# Exploring a minibinder against organic hydroperoxide resistance reductase B

The surface this binder covers on bacterial organic hydroperoxide resistance reductase B consists of an exposed strand edge, the helix beside it and nearby loops. The binder is a 63-residue miniprotein. All structures and binding outcomes here come from computation, not measurement.

Target: MTIQYVDVLYTAVATAENGRDGRVATDDGKLDVIVNPPIELGGTGAGTNPEQLFAAGYSACFQSALGVVARRAKTDVSGSRVTAKVGLGKTESGGFGLTVALDVSIPNLERDAAAALVEQAHEVCPYSNATRGNVEVTLSVV

Starting binder: QIERELLEEIRLKGWTIKLYRMRLGDLIYYKVEIEDPDGNIQLVYLATEKLARRAVRDKVASI

The two are predicted to dock like this:
Amino acid sequence: MTIQYVDVLYTAVATAENGRDGRVATDDGKLDVIVNPPIELGGTGAGTNPEQLFAAGYSACFQSALGVVARRAKTDVSGSRVTAKVGLGKTESGGFGLTVALDVSIPNLERDAAAALVEQAHEVCPYSNATRGNVEVTLSVV
Amino acid sequence: QIERELLEEIRLKGWTIKLYRMRLGDLIYYKVEIEDPDGNIQLVYLATEKLARRAVRDKVASI
């Protein structure tokens, strides 16, 4: 597996305290959240969790990538929505892993055109590059 | 830059399922493209051929 060189343009910094039952905050204070396990995993559900943070980041990043490829193709993606569903589970080897499903709505495109654009977005999105060859990712045009 | 090779195509009850081997440089991964009878499209990306073929079998069984 070949790791690409990255010429870093921006670095975000976040610090977690007490893991999945605690607090995560960025150094600039723009994200400052309570972390608790979801009710489905025995928690209180009073906070967010790493899977929600991953889903939030991926959905926003993928929509941004959609904009990039849309501009190249001179395609109107106004009103698009990207919904990320991040699953947490056990791997066959006994560790933990993630799955991702992205539901992408592009009202201005018919399904074939939307699917082609979504595939192009998956080729450029940094989260897609981070997951490629490792995490199961499903893209659905809705 | 991304090269793809069609490994298998199944047409069943109006569904089309295509399994591709994908190559990005030295990275090999797999794509399963699923089109339902109404034309809705889903793309599933998997790390290994074994996982991809399992996804194909599971989809065929659900049809």
């Amino acid at each position: 597996m070949t790791i690409q060189y990255v010429d870093v343009l921006y670095t975000a910094v976040a610090t977690a305290e007490n893991g999945r039952d605690g607090r995560v905050a960025t150094d600039d204070g723009k994200l400052d959240v309570i972390v608790n396990p979801p009710i489905e995993l025995g928690g209180t559900g009073a906070g967010t969790n790493p899977e929600q943070l991953f889903a939030a980041g991926y959905s926003a990043c993928f929509q941004s990538a959609l904009g990039v490829v849309a501009r190249r193709a001179k395609t109107d993606v106004s009103g698009s929505r990207v919904t990320a569903k991040v699953g947490l589970g056990k791997t066959e080897s006994g560790g933990f892993g993630l799955t991702v499903a992205l539901d992408v709505s592009i009202p201005n495109l018919e399904r074939d055109a939307a699917a082609a654009l979504v595939e192009q977005a998956h080729e450029v999105c940094p989260y897609s590059n981070a997951t490629r060859g490792n995490v199961e990712v499903t893209l659905s045009v809705v | 830059q991304i090269e793809r090779e069609l490994l298998e195509e199944i047409r069943l009850k109006g569904w089309t399922i295509k399994l591709y081997r994908m190559r990005l440089g030295d990275l090999i991964y797999y794509k399963v493209e699923i089109e339902d009878p109404d034309g809705n499209i889903q793309l599933v990306y998997l790390a290994t051929e074994k996982l991809a073929r399992r996804a194909v079998r599971d989809k065929v069984a659900s049809i």

At the outset, the binder's fourth strand pairs with the target's edge, with backbone hydrogen bonds from binder Ile41, Leu43 and Tyr45 to target Val141, Leu139 and Val137. Each candidate makes replacements in the template, meaning the best design so far, and is compared with it. Replacements always name binder residues.

## Candidate 1: p.Lys31His/p.Asp38Glu/p.Val44Asn

What follows from changing a third-strand lysine, a loop aspartate and a fourth-strand valine?

Result: The candidate is predicted to bind much worse, with no reliable placement on the target. In the template, Lys31 forms a salt bridge with target Glu119, Asp38 makes a backbone hydrogen bond with target Arg111, and Val44 rests against target Glu136. Mostly neutral histidine may lose the charge pairing, and asparagine suits strands less than valine.

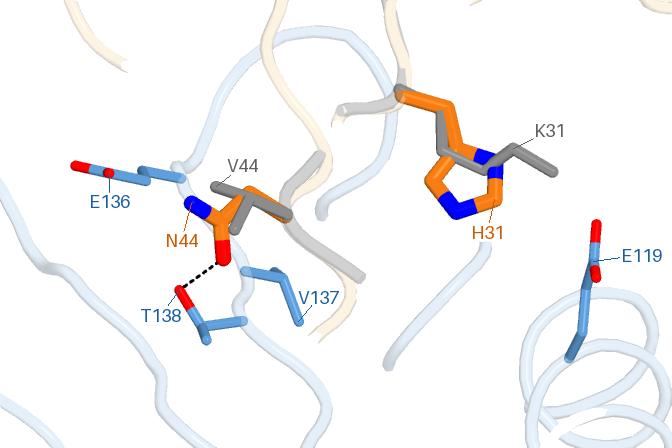
Close-up of p.Val44Asn/p.Lys31His near target Glu119, Glu136 and Thr138, with old side chains gray, new ones orange and target residues blue. Only one of the repeated predictions is pictured each time, with dashes for its possible hydrogen bonds; a bond that most other predictions lack is treated as absent in the text.

## Candidate 2: p.Ile2Val/p.Gln42Lys/p.Tyr45Phe

What if a loop isoleucine shrinks while the pairing strand gains a charge and loses a hydroxyl?

Result: Predicted binding is about the same, and the template stays. Val2 still meets target Glu123, while Lys42 keeps target Thr138 but drops the hydrogen bond to Ser140. Phe45 retains tyrosine's packing on target His122 and Leu139 and adds Glu119, suggesting that the hydroxyl is dispensable.

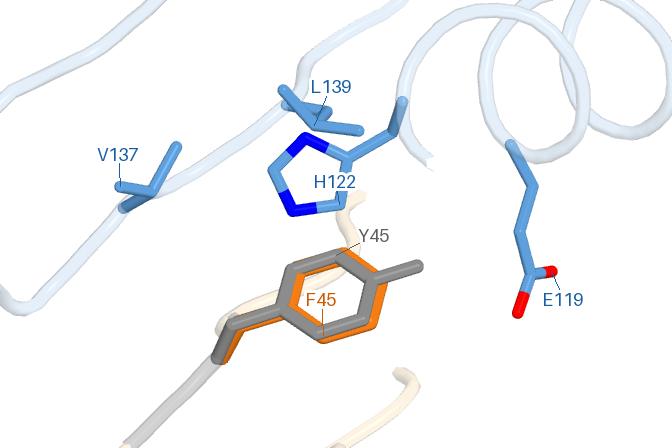
p.Tyr45Phe with target Glu119, His122 and Leu139.

## Candidate 3: p.Leu43Met/p.Tyr45Phe/p.Lys50Arg

How do two pairing-strand replacements fare alongside an arginine in the binder's helix?

Result: This design is predicted to bind better and becomes the template. Met43 keeps leucine's contacts with target Glu119 and Leu139 and also reaches Ala115, perhaps because its flexible chain fits along the helix. Phe45 preserves the ring packing. Arg50, where lysine had no steady contact, takes over the salt bridge to target Glu92 from binder Arg54. The credit cannot be divided.

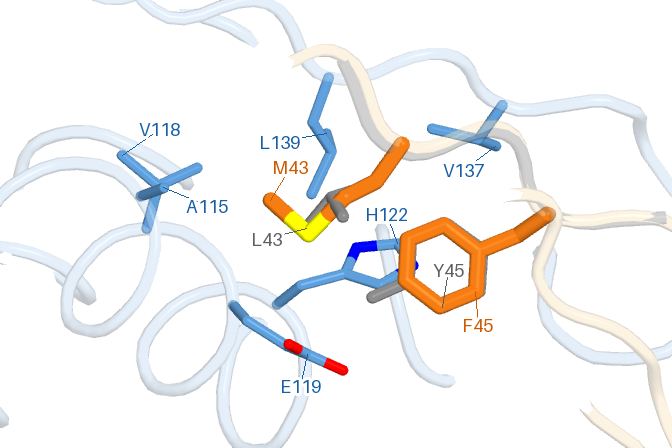
p.Tyr45Phe/p.Leu43Met with target Ala115, Glu119, His122 and Leu139.

## Candidate 4: p.Leu27Glu/p.Met43Gln/p.Val44Thr

What happens when three nonpolar strand residues turn polar?

Result: Predicted binding becomes much worse. Gln43 trades methionine's packing for a hydrogen bond to the backbone of target Ala115, and Thr44 trades packing on target Thr138 for a hydrogen bond. Glu27 lies against target Arg132, as leucine did, without a salt bridge. The new bonds probably fail to repay the lost nonpolar contact.

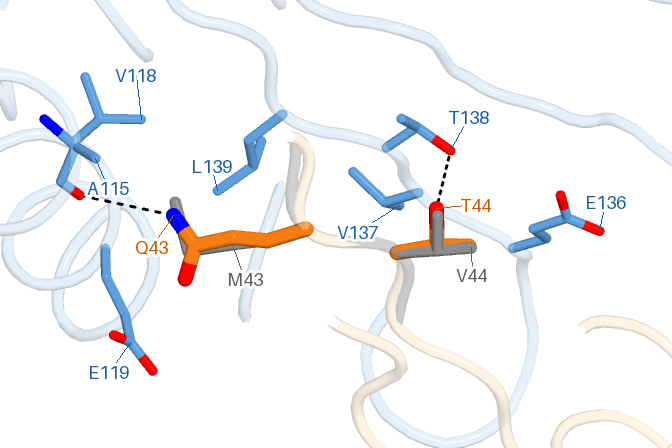
p.Met43Gln/p.Val44Thr with target Ala115, Leu139 and Thr138.

## Candidate 5: p.Leu27Ile/p.Met43Tyr/p.Phe45Ile

What comes of two strand isoleucines and a ring at position 43?

Result: The model finds no convincing complex, and the candidate is predicted to bind far worse. Tyrosine may be too bulky where Met43 meets target Ala115, and isoleucine lacks the flat face that Phe45 offers target His122. Leu27's contact with target Arg132 is also at stake, so the cause stays uncertain.

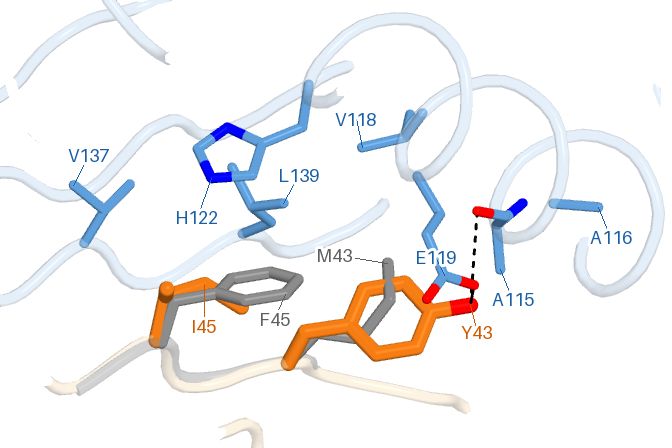
p.Met43Tyr/p.Phe45Ile with target Ala115, His122 and Leu139.

## Candidate 6: p.Gln42Glu/p.Met43Phe/p.Ala47Thr

How do an acid and a ring on the pairing strand combine with threonine just beyond it?

Result: They are predicted to bind worse than the template. Yet each keeps its target partners: Thr138 and Ser140 for Glu42, Ala115, Glu119 and Leu139 for Phe43, and Gly133 and Asn134 for Thr47. Binder Glu35 now approaches target Asp112, a possible repulsion, but the contacts offer no clear explanation.

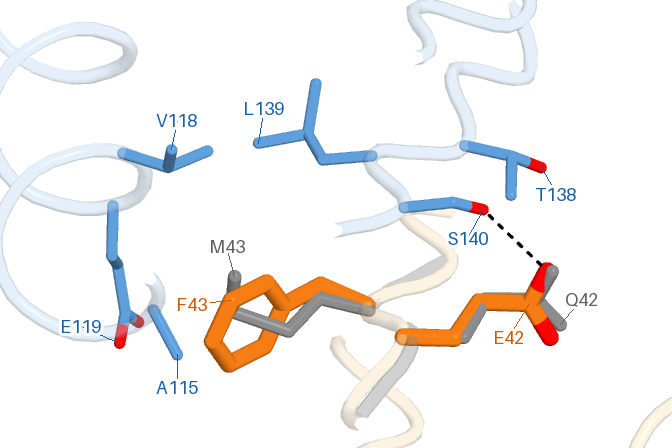
p.Met43Phe/p.Gln42Glu with target Ala115, Leu139 and Ser140.

## Candidate 7: p.Gly39Trp/p.Met43Val

What if the pairing strand grows at its start and shrinks in its middle?

Result: The computed outcome is worse binding. Trp39 packs against target Arg111, which glycine only grazed. Val43 keeps the backbone pairing but loses the side-chain contacts with target Ala115, Glu119 and Leu139, so it appears too short to fill methionine's place.

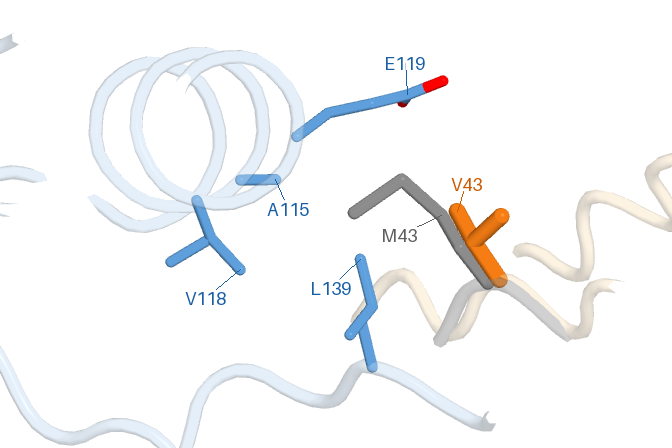
p.Met43Val with target Ala115, Glu119 and Leu139.

## Candidate 8: p.Asp26Lys/p.Leu27Arg/p.Leu46Pro

What is the effect of two positive charges around a binder loop and a pairing-strand proline?

Result: This candidate is predicted to bind much worse. Lys26, like aspartate, only brushes target Thr2, but Arg27 brings a like charge against target Arg132. Pro46 largely loses leucine's contact with target Glu136, and binder Ala47 leaves target Gly133. Repulsion and a proline-distorted strand are both plausible causes.

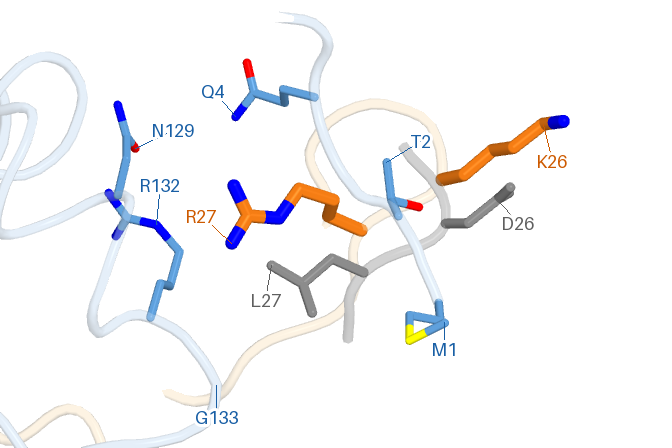
p.Leu27Arg/p.Asp26Lys with target Thr2 and Arg132.

## Candidate 9: p.Arg4Met/p.Lys31Gly/p.Asn40Ile

How does the binder respond when three polar strand residues lose their polar groups?

Result: It is predicted to bind far worse, and no dependable arrangement emerges. Arg4 and Lys31 both form salt bridges with target Glu119 in the template, whereas Asn40 hardly meets target Arg111. Leaving Glu119 without these partners may be costly, and glycine may also loosen the binder's sheet.

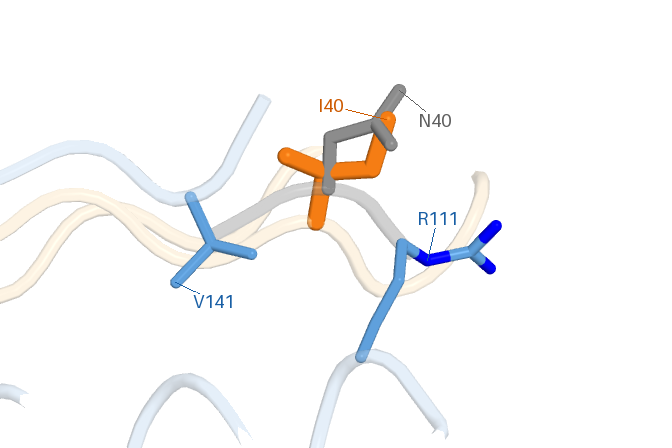
p.Asn40Ile with target Arg111 and Val141.

## Candidate 10: p.Ile2Leu/p.Leu27Glu/p.Tyr29Phe

What do a loop leucine and a third-strand glutamate and phenylalanine bring?

Result: The prediction is for worse binding. Leu2 still touches target Glu123, and positions 27 and 29 still lie against target Arg132, although Glu27 again forms no salt bridge. Binder Ala47 loses target Asn134. Such small shifts leave the decline largely unexplained.

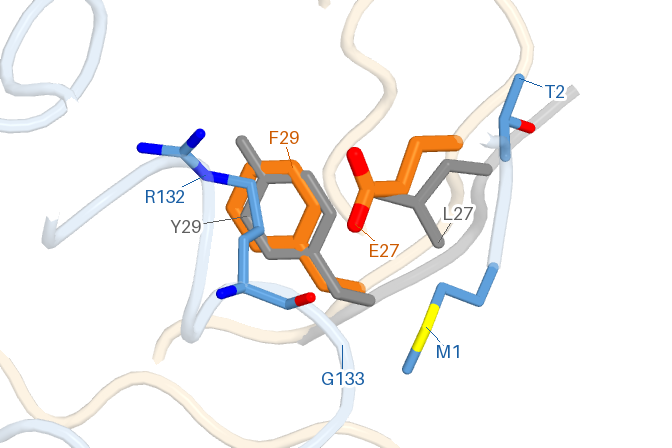
p.Leu27Glu/p.Tyr29Phe with target Arg132 and Gly133.

## Candidate 11: p.Asn40Gln/p.Phe45Ile/p.Leu46Met

What happens with three replacements along the pairing strand that each keep their polarity?

Result: Much worse binding is predicted, without a trustworthy structure. The template's Asn40 skims target Arg111, Phe45 covers target His122 and Leu139, and Leu46 meets target Glu136. Ile45 also appears in candidate 5, which casts suspicion on it, though it is never tested alone.

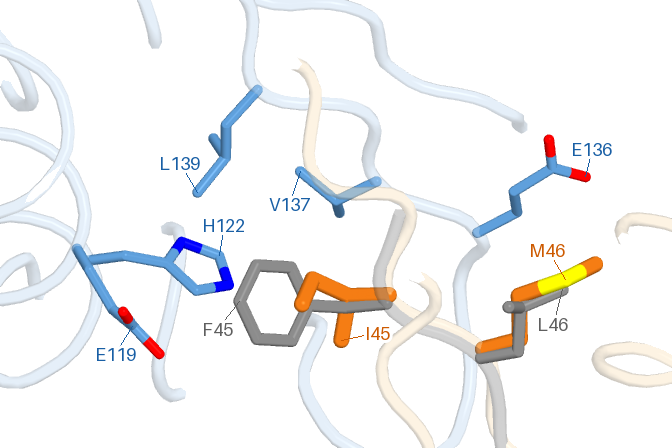
p.Phe45Ile/p.Leu46Met with target His122, Glu136 and Leu139.

## Candidate 12: p.Leu24Arg/p.Asp26Glu/p.Glu35Lys

How do new positive charges on the second and third strands fare with a longer loop acid?

Result: The design is predicted to bind better, and all three replacements enter the template. Leu24 only grazed the target, whereas Arg24 hydrogen-bonds to target Asn129 and the backbone of Glu123, despite the nearby positive Arg132. Glu26 remains marginal at target Thr2. Lys35 just reaches target Asp112, where glutamate had no steady contact. Arginine's reach and the better charge match may both help.

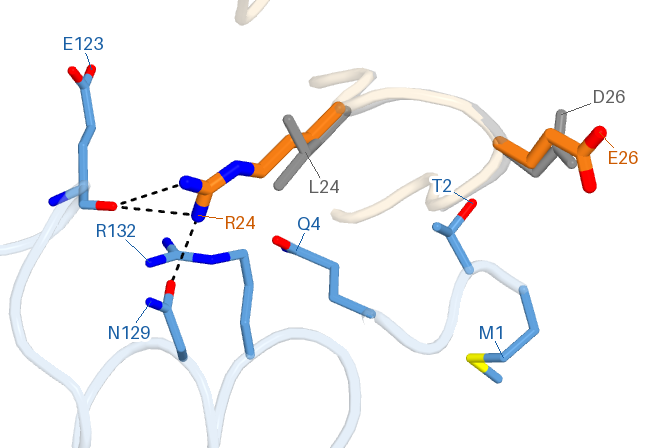
p.Leu24Arg/p.Asp26Glu with target Thr2, Glu123, Asn129 and Arg132.

## Candidate 13: p.Leu27Val/p.Tyr29Phe/p.Arg50Ser

What if two third-strand side chains and one in the helix are trimmed?

Result: The trimmed binder is predicted to bind worse. Val27 shifts from target Arg132 to Thr2, while Phe29 stays on Arg132. Ser50 loses the salt bridge to target Glu92. Either lost contact could contribute.

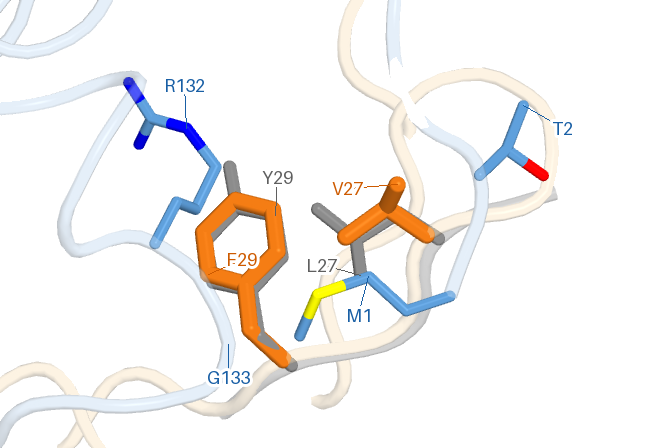
p.Leu27Val/p.Tyr29Phe with target Thr2 and Arg132.

## Candidate 14: p.Glu33Phe/p.Val44Ile

What comes of a third-strand ring and an extra carbon on the pairing strand?

Result: Predicted binding is better, making this the template. Ile44 packs against target Glu136 and Thr138, just as valine did, and neither residue at position 33 contacts the target steadily. The contacts do not explain the gain, though fuller packing or the removal of an acid near an acidic helix might.

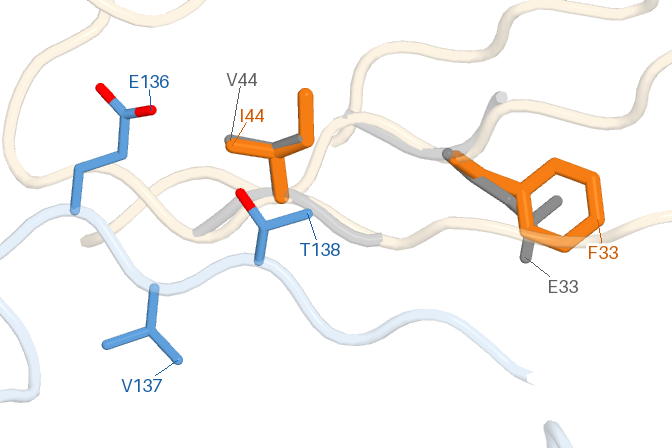
p.Val44Ile/p.Glu33Phe with target Glu136 and Thr138.

## Candidate 15: p.Phe45Leu/p.Leu46Ala

How do smaller nonpolar residues perform at the end of the pairing strand?

Result: This pair is predicted to bind worse. Leu45 keeps target His122 and Leu139 as partners but offers no ring, and Ala46 scarcely reaches target Glu136. Thinner packing is a reasonable explanation.

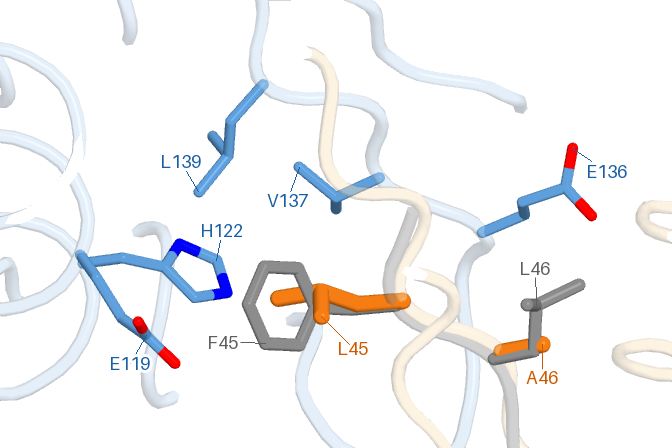
p.Phe45Leu/p.Leu46Ala with target His122, Glu136 and Leu139.

## Candidate 16: p.Glu26Arg/p.Arg50Glu

What follows from reversing one charge in a loop and another in the helix?

Result: Predicted binding is essentially unchanged, so the template is kept. Arg26 loses a faint contact with target Thr2, and Glu50 loses the salt bridge to target Glu92. That bridge therefore seems dispensable, which points more toward position 27 or 29 in candidate 13.

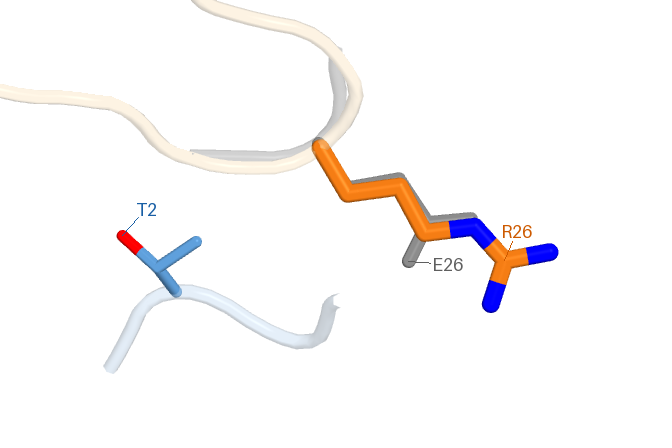
p.Glu26Arg with target Thr2.

## Candidate 17: p.Leu27Val/p.Ile41Val/p.Leu51Phe

What if two strand residues become valine while the helix gains a ring?

Result: The combination is predicted to bind worse. Val27 again leaves target Arg132, and Val41 keeps target Ala115 and its backbone pairing but loses Asp112. Phe51 packs on target Glu92, which leucine merely brushed, apparently without making up for the shortened side chains.

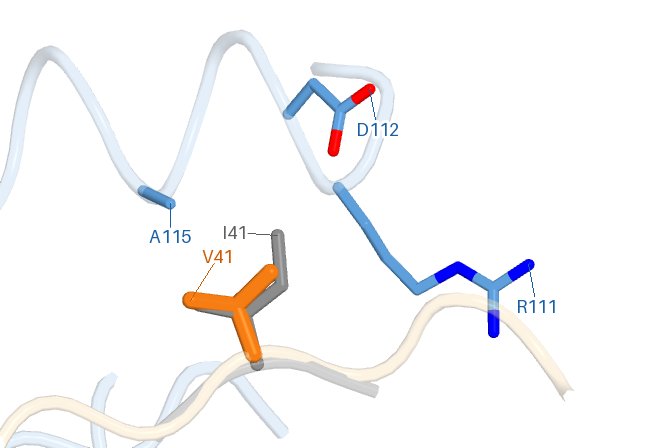
p.Ile41Val with target Asp112 and Ala115.

## Candidate 18: p.Tyr29Glu/p.Lys35Phe/p.Arg50Lys

How does the binder fare when a ring and a charge trade places on the third strand, reversing sign, and lysine returns to the helix?

Result: It is predicted to bind much worse. Glu29 adds a salt bridge to tyrosine's contact with target Arg132. However, Phe35 and Lys50 lose the template's bridges to target Asp112 and Glu92, and binder Arg24 exchanges its hydrogen bonds for a bridge to target Glu123. New charge pairs do not seem to offset the disruption.

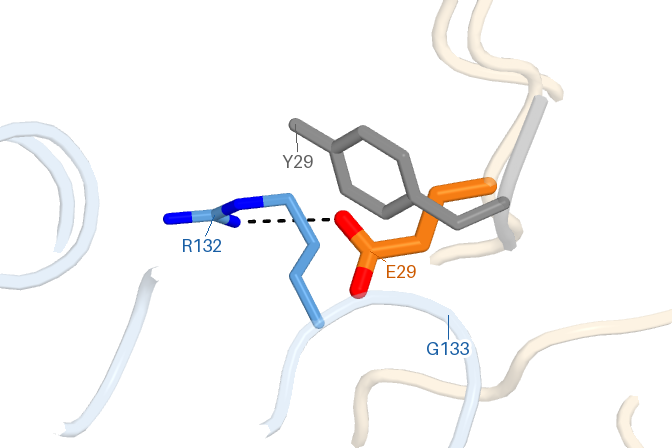
p.Tyr29Glu with target Arg132 and Gly133.

## What this target wants from a binder

The best design is candidate 14, carrying p.Leu24Arg/p.Asp26Glu/p.Glu33Phe/p.Glu35Lys/p.Leu43Met/p.Val44Ile/p.Tyr45Phe/p.Lys50Arg. It is predicted to bind far better than the starting binder, with a confidently modelled interface.

Final binder: QIERELLEEIRLKGWTIKLYRMRRGELIYYKVFIKDPDGNIQMIFLATERLARRAVRDKVASI

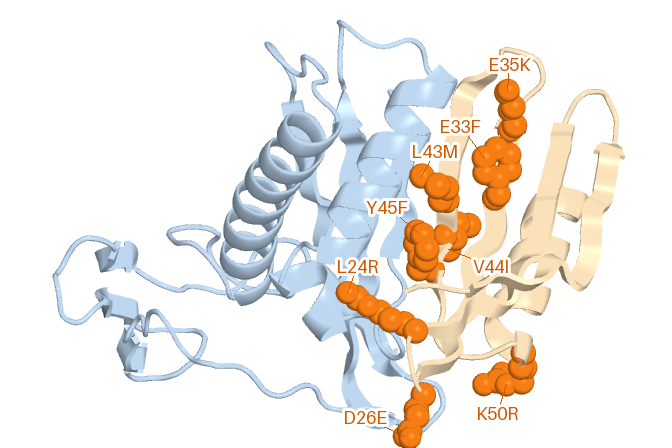
The whole final complex, with the target pale blue, the binder pale orange and side chains that differ from the start as orange spheres.

The predictions favor a binder strand paired with target Val137 to Val141 and lined with substantial nonpolar side chains. Binder Ile41, flexible Met43 and an aromatic ring at 45 face the target's helix, while Ile44 and Leu46 cover the target's strand edge.

Around this core, they favor binder Lys31 and Lys35 opposite target Glu119 and Asp112, Arg24 reaching target Glu123 and Asn129, and Leu27 and Tyr29 against target Arg132. Binder positions 26 and 50 appear tolerant.

Designs fare worse in the predictions when position 43 is short, polar or aromatic, 45 loses its ring, 27 is shortened or charged, or glycine or proline enters a strand. Because replacements always come in groups, these preferences are inferred from patterns and are not established for any single residue.